# Fitting a nanobody to a PII-like signaling protein

The target, a PII-like signaling protein from Methylobacterium, poses a problem of mixed chemistry. Its site combines arginine-rich loops with helices bearing charged, polar and small nonpolar side chains. A binder must cover these surfaces while repaying the cost of stripping water from polar groups. All structures and binding outcomes here are computed, not measured.

Target sequence: MPEAHPMIPAEIGMLRIYVRRADRAAPRERRPFWRPRPGRNPLYRELILRAKTAGLMNAVAHPAQYGYSDHGPVREDGVEVSDPQLTVCVELIGRRAQLEQFCRQQGDLLADKIVVYKHLERWCVGPNGITPADVPQQREASRP

Starting nanobody: EVQLVESGGGLVQAGGSLRLSCVASGIDVEDEYLAWYRQPPGNERDWVATIGDDWTNYADSVKGRFTVSRDNAKNTLYLQMNSLEPEDTATYYCWDVDDDIWGQGTLVTVSS

Predicted starting complex, target first:
């Protein structure tokens, strides 16, 4: 017999998190100075990796070609030298509950950052057009 | 080359504790972001916990009851599970995020 009580579809959304290219995920004060760890900073990269570990549907970072954030100076992406203050938008897509949990867990990383939430509707698109993706599920980040 | 092998699962009564192990080879657990996932019978895999360089994160359903840790000398990831509930019944997997490698899983059954 099929299930008698279908799940109400969970709200899907997007976070946009605005950081600077050279922002770092955490200071290194919890490590002895003689044991440095390379390369998991900058902050935009760390946010994506943490989102991946938590099974969020999508995580990408978009450096601004031209723009500003938080009332700051306008910046433009350079041809030869990256501007460390260039705005980077980190976009995460997932269920609202997952995104809220992500923000609570990353509170220190996201302090003083512009974080906005956008409600979304996910679609399945195929040869026969658009169908709503309204069946709730959490897929593992595994391959077949 | 990279392998993850979970162990420590079994049958436990509600309120009990278990410690799961994930022994790694081909990587150093010190250098990886590692996660525990679980798959309840008939359901999809759910995230449980992640350990990174100097941080840990937990799903809300296990926070305060479960602790993820690692022993770099033994190249092993642990999941200490306390105050187990029947809803914790699942096959538990460890996952190496950067290599996208899963272990074969270890079954935990929590009886009422």
């Amino acid at each position: 017999m099929p299930e008698a009580h279908p799940m109400i579809p969970a709200e899907i959304g997007m976070l946009r998190i605005y950081v600077r290219r050279a922002d770092r995920a955490a200071p290194r004060e919890r490590r002895p100075f003689w044991r440095p760890r390379p390369g998991r900073n900058p902050l935009y990269r760390e946010l994506i990796l943490r989102a991946k570990t938590a099974g969020l549907m999508n995580a990408v970072a978009h450096p601004a070609q031209y723009g500003y954030s938080d009332h700051g100076p306008v910046r433009e992406d350079g041809v030869e030298v990256s501007d460390p203050q260039l705005t980077v938008c980190v976009e995460l897509i997932g269920r609202r509950a997952q995104l809220e949990q992500f923000c609570r867990q990353q509170g220190d990383l996201l302090a003083d950052k512009i974080v906005v939430y956008k409600h979304l509707e996910r679609w399945c698109v195929g040869p026969n057009g658009i169908t709503p993706a309204d069946v709730p599920q959490q897929r593992e980040a595994s391959r077949p | 080359e990279v392998q993850l092998v979970e162990s420590g699962g079994g049958l436990v009564q509600a309120g009990g504790s278990l410690r799961l192990s994930c022994v790694a080879s081909g990587i150093d657990v010190e250098d990886e972001y590692l996660a525990w996932y679980r798959q309840p019978p008939g359901n999809e895999r759910d995230w449980v916990a992640t350990i990174g360089d100097d941080w840990t994160n937990y799903a809300d359903s296990v926070k305060g009851r479960f602790t993820v840790s690692r022993d770099n000398a033994k190249n092993t990831l642990y999941l200490q599970m306390n105050s187990l509930e029947p809803e914790d019944t699942a096959t538990y997997y460890c996952w190496d995020v950067d290599d996208d490698i899963w272990g074969q899983g270890t079954l935990v059954t929590v009886s009422s």

Numbering is sequential along each chain and follows no antibody scheme. Mutations are always in the binder, and each round is compared with the working design, the best so far.

## Round 1: Y33R, W55T, Y58A, D100I

This combination is predicted to bind far worse. In the starting binder, Y33 and W55 hydrogen-bond to target E46 and pack against the helical surface, the Y58 backbone bonds to target Q105, and D100 pairs with target R143. The variant has no reliable pose, and no single mutation can be blamed.

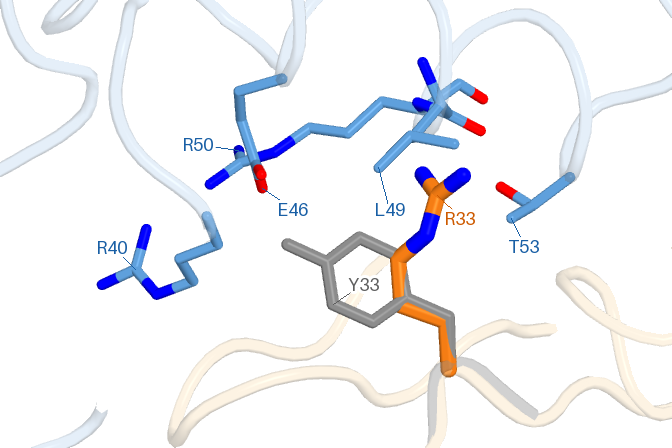
Y33R overlaid on the earlier pose near target E46, L49 and T53, with the old side chain gray, the new orange and target residues blue. Each close-up shows one of several predicted models, with close polar atoms joined by dashes; a bond that most other predictions lack is treated as absent in the text.

## Round 2: D100N

Predicted binding is essentially unchanged. The neutral amide gives up the salt bridge to target R143 and finds no lasting replacement, so that bridge appears dispensable. The working design keeps D100.

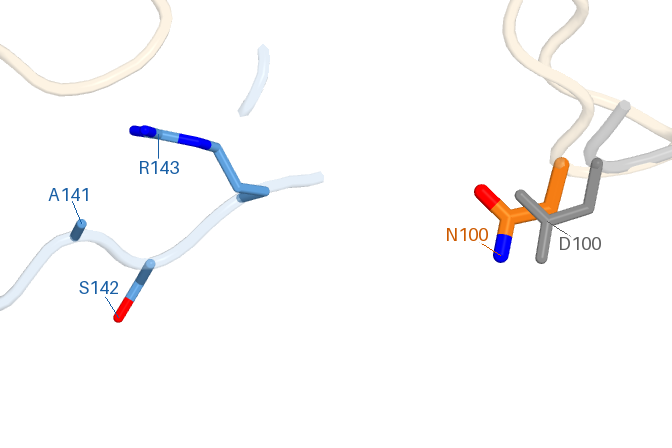
D100N beside target A141, S142 and R143.

## Round 3: A35G

A35G is computed to be highly unfavorable. Binder A35 only grazes target T53, which hardly explains why the variant lacks a dependable pose. Glycine may loosen the binder's own structure by removing a methyl group and freeing the backbone.

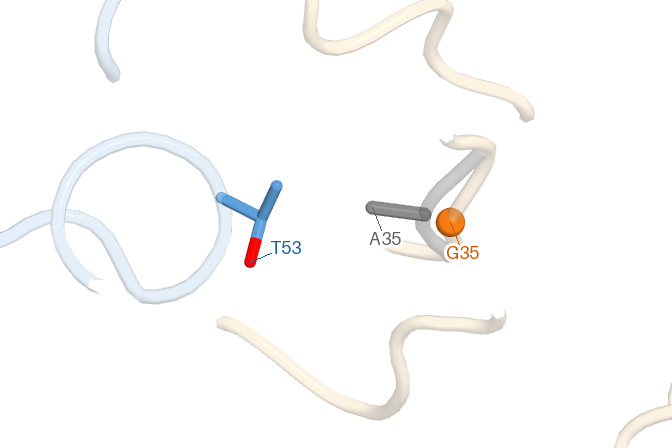
A35G overlaid on the earlier pose near target T53.

## Round 4: D54E

The variant is far inferior by the score. Binder D54, in CDR2, has only marginal contact with target R30, and glutamate keeps its charge while adding one methylene. No convincing pose results, and the contacts do not say why.

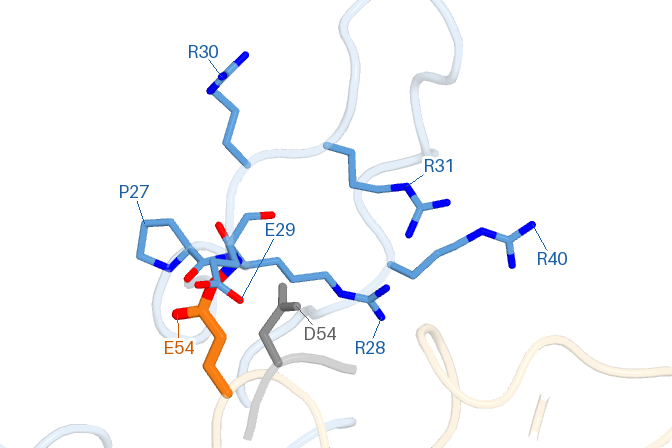
D54E near target R30, R31 and R40.

## Round 5: Y33E

Y33E is predicted to impair binding severely. The CDR1 tyrosine lies against target E46, L49 and T53 and hydrogen-bonds to E46. The variant cannot be placed reliably, plausibly because glutamate removes the ring and brings a negative charge toward another.

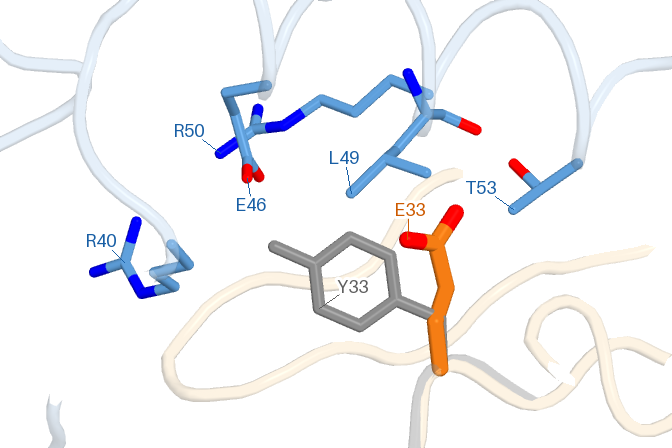
Y33E overlaid on the earlier pose near target E46, L49 and T53.

## Round 6: Y33A

This too is expected to be a much weaker binder, with no trustworthy pose. Alanine introduces no charge, so repulsion cannot be the whole story at position 33. Losing tyrosine's packing and hydrogen bond is the likelier common cause.

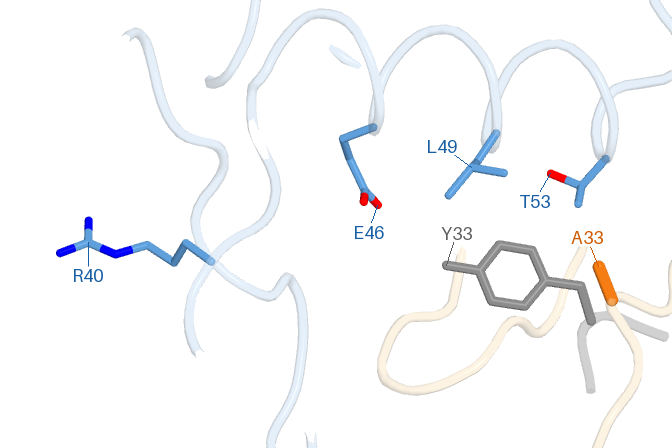
Y33A near target R40, E46, L49 and T53.

## Round 7: E30R, D53S, W55Y, V97A

Together these are computed to be strongly unfavorable. Binder E30 forms salt bridges with target R35 and R37, and binder D53 with target R37 and R40. Both acids go, while the side chains covering target R50 (W55) and target K52 and T53 (V97) shrink. The pose is uncertain, and the charge and packing effects cannot be separated.

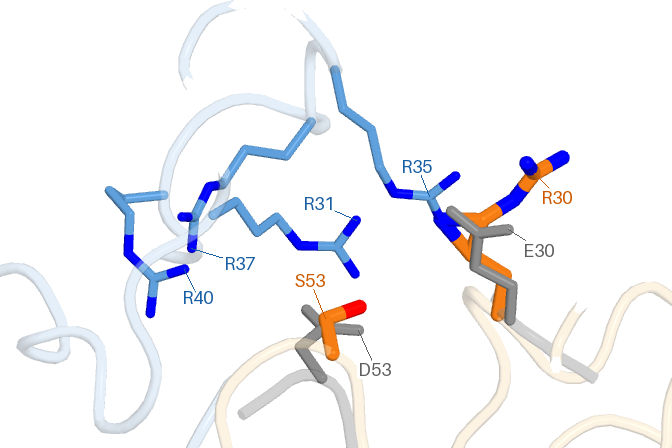
E30R and D53S near target R31, R35, R37 and R40.

## Round 8: T50H, D53Q, W55Y, N57T

This CDR2 variant is predicted to bind much worse and yields no credible pose. The original T50 hydrogen-bonds to target T53, and N57 to target Q106. Such bonds depend on reach and direction, so other polar side chains may not reproduce them. However, the acid at binder 53 and the indole at 55 disappear too.

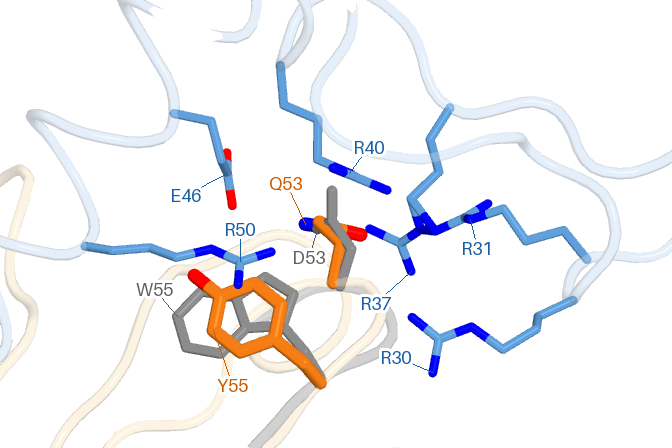
D53Q and W55Y overlaid on the earlier pose near target R37, R40, E46 and R50.

## Round 9: D31N, Y33S, D54S, Y58L

By the score, this set is greatly inferior. It removes binder D31's salt bridge to target R37 along with the ring at 33, and no pose is well supported. Given rounds 5 and 6, Y33S could be enough, so we learn little about the other three.

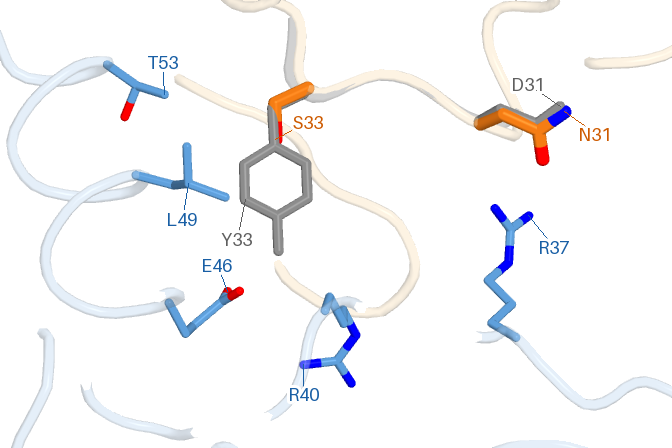
Y33S and D31N overlaid on the earlier pose near target R37, E46, L49 and T53.

## Round 10: E30R, Y33F, Y58G, D100G

A far weaker binder is expected, again without a settled pose. Phenylalanine keeps the ring but lacks the hydroxyl for bonding to target E46. This does not isolate the hydroxyl's value, since E30R also reverses a charge beside target R35 and R37, and two glycines add flexibility.

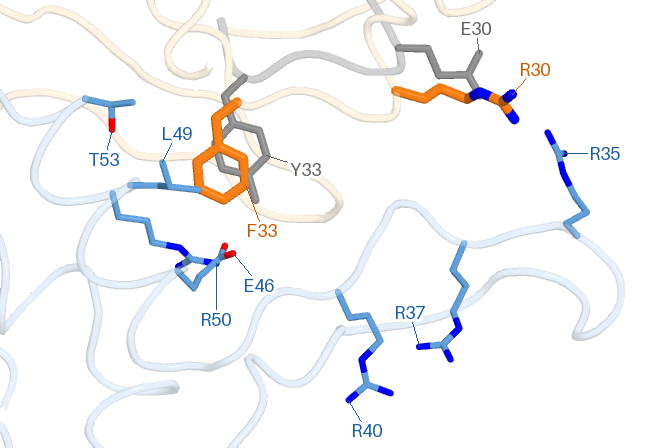
Y33F and E30R near target R35, R37, E46 and L49.

## Round 11: E30Y, D53E, W55Q, D100W

These mutations are predicted to impair binding greatly. They remove the acids paired with target R35, R37 and R143, lengthen the one facing target R40, and replace the indole on target R50. Without a reliable pose, the cause stays unresolved, and the starting sequence remains the working design.

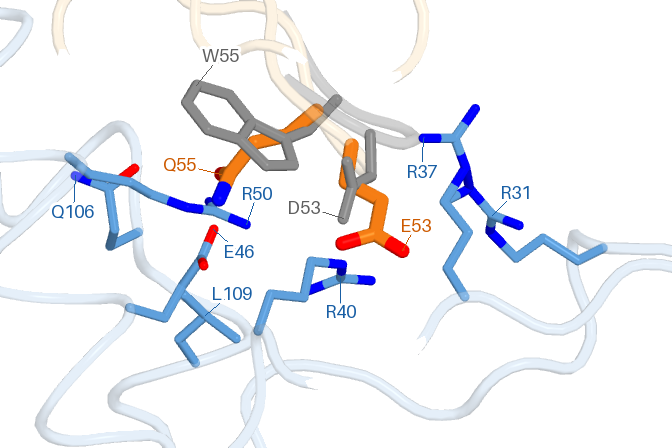
W55Q and D53E overlaid on the earlier pose near target R37, R40, E46 and R50.

## Round 12: A59V

A59V is predicted to improve binding and enters the working design. Alanine brushes target Q101 and Q105, whereas valine brushes only Q101, so contacts do not explain the gain. The branched side chain might steady its binder neighbors Y58 and D60, which both hydrogen-bond to that helix.

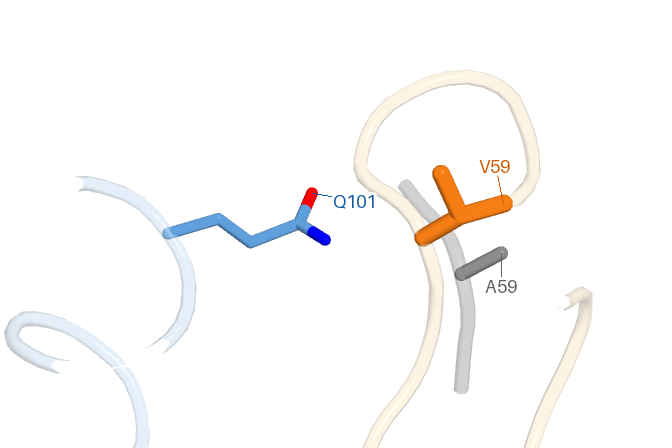
A59V beside target Q101.

## Round 13: W55Q

On its own, W55Q is computed to be very unfavorable. Tryptophan donates a hydrogen bond to target E46 and packs against target R50. Glutamine can also donate, yet the variant has no dependable pose, suggesting that the broad, rigid indole matters. The working design retains W55.

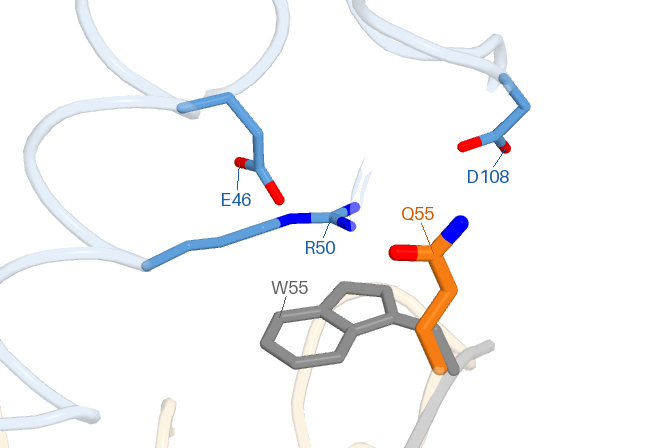
W55Q overlaid on the earlier pose near target E46, R50 and D108.

## Round 14: D99N

D99N is superior by the score and is carried forward. Neither side chain holds a consistent target contact at this CDR3 position, but binder D31 gains a salt bridge to target R35. The effect may be indirect: removing a charge from an acidic stretch could let nearby loops settle differently.

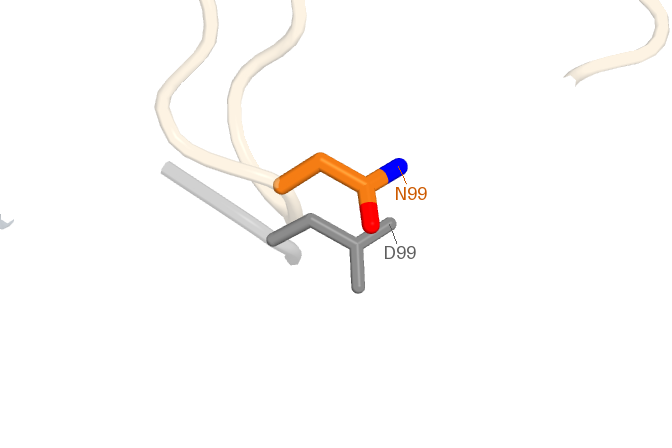
D99N, with no target residue close enough to be drawn.

## Round 15: D98E

The variant is predicted to bind far worse and is set aside. In the working design, binder D98 forms a salt bridge with target R40. Glutamate preserves the charge but gives no reliable pose, perhaps because its extra length fits poorly with the surrounding loops as they stand.

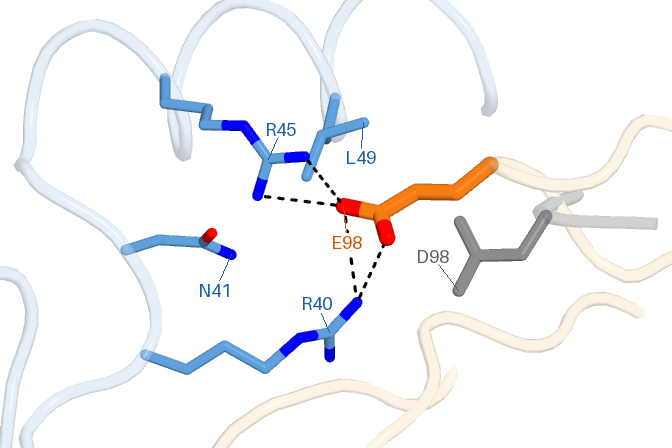
D98E near target R40, N41, R45 and L49.

## Round 16: E30Q, D31Y, D54N, D98E

This combination is predicted to bind better and becomes the working design. Binder E30 and D31 give up salt bridges to target R35 and, for D31, target R31, as well as backbone bonds to target R37. Q30 makes no lasting contact, nor does N54, while Y31 packs on target P32 and bonds through backbone to target R40.

Binder E98 now pairs with target R31 and R40, makes a backbone bond to target R37 and rests against target L49. The mutation that fares badly alone thus fits here, possibly because removing three other acids lets the arginine loop rearrange around it. No one mutation can take the credit.

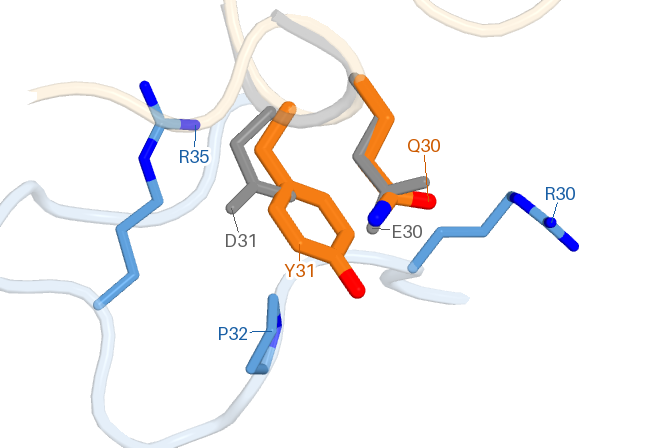
D31Y and E30Q near target R30, P32 and R35, with the old binder overlaid on the new pose.

## The resulting design

The best design carries E30Q, D31Y, D54N, A59V, D98E and D99N. It is predicted to bind far better than the start, although its modelled interface is only moderately confident.

Final nanobody: EVQLVESGGGLVQAGGSLRLSCVASGIDVQYEYLAWYRQPPGNERDWVATIGDNWTNYVDSVKGRFTVSRDNAKNTLYLQMNSLEPEDTATYYCWDVENDIWGQGTLVTVSS

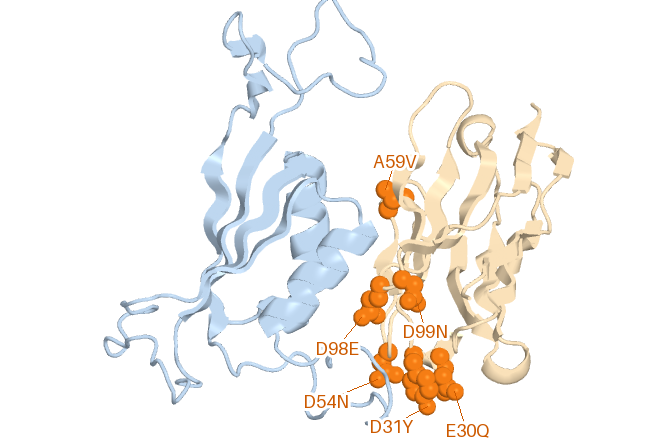
The final complex, with the target pale blue, the binder pale orange and the mutated side chains as orange spheres.

## What this target wants

The predictions favor aromatic hydrogen-bond donors beside target E46: binder Y33, covering target L49 and T53, and binder W55, lying on target R50. Single mutations support both. The final model also places binder Y37, W47, T50, W95 and V97 around target K52 to G55, and N57, Y58 and D60 along target Q101 to Q106, though none of these is tested alone.

At the arginine loop, placement of charge seems to matter more than its amount. Binder E32 pairs with target R35, binder D53 with target R40, and binder E98 with target R31 and R40. Neutral residues occupy binder positions 30, 31, 54 and 99, with N99 now hydrogen-bonding to target R37.

The predictions also favor valine at 59 and are indifferent to D100N. They argue against losing the rings at 33 or 55, placing glycine at 35, and lengthening the acid at 54 or 98 as an isolated change.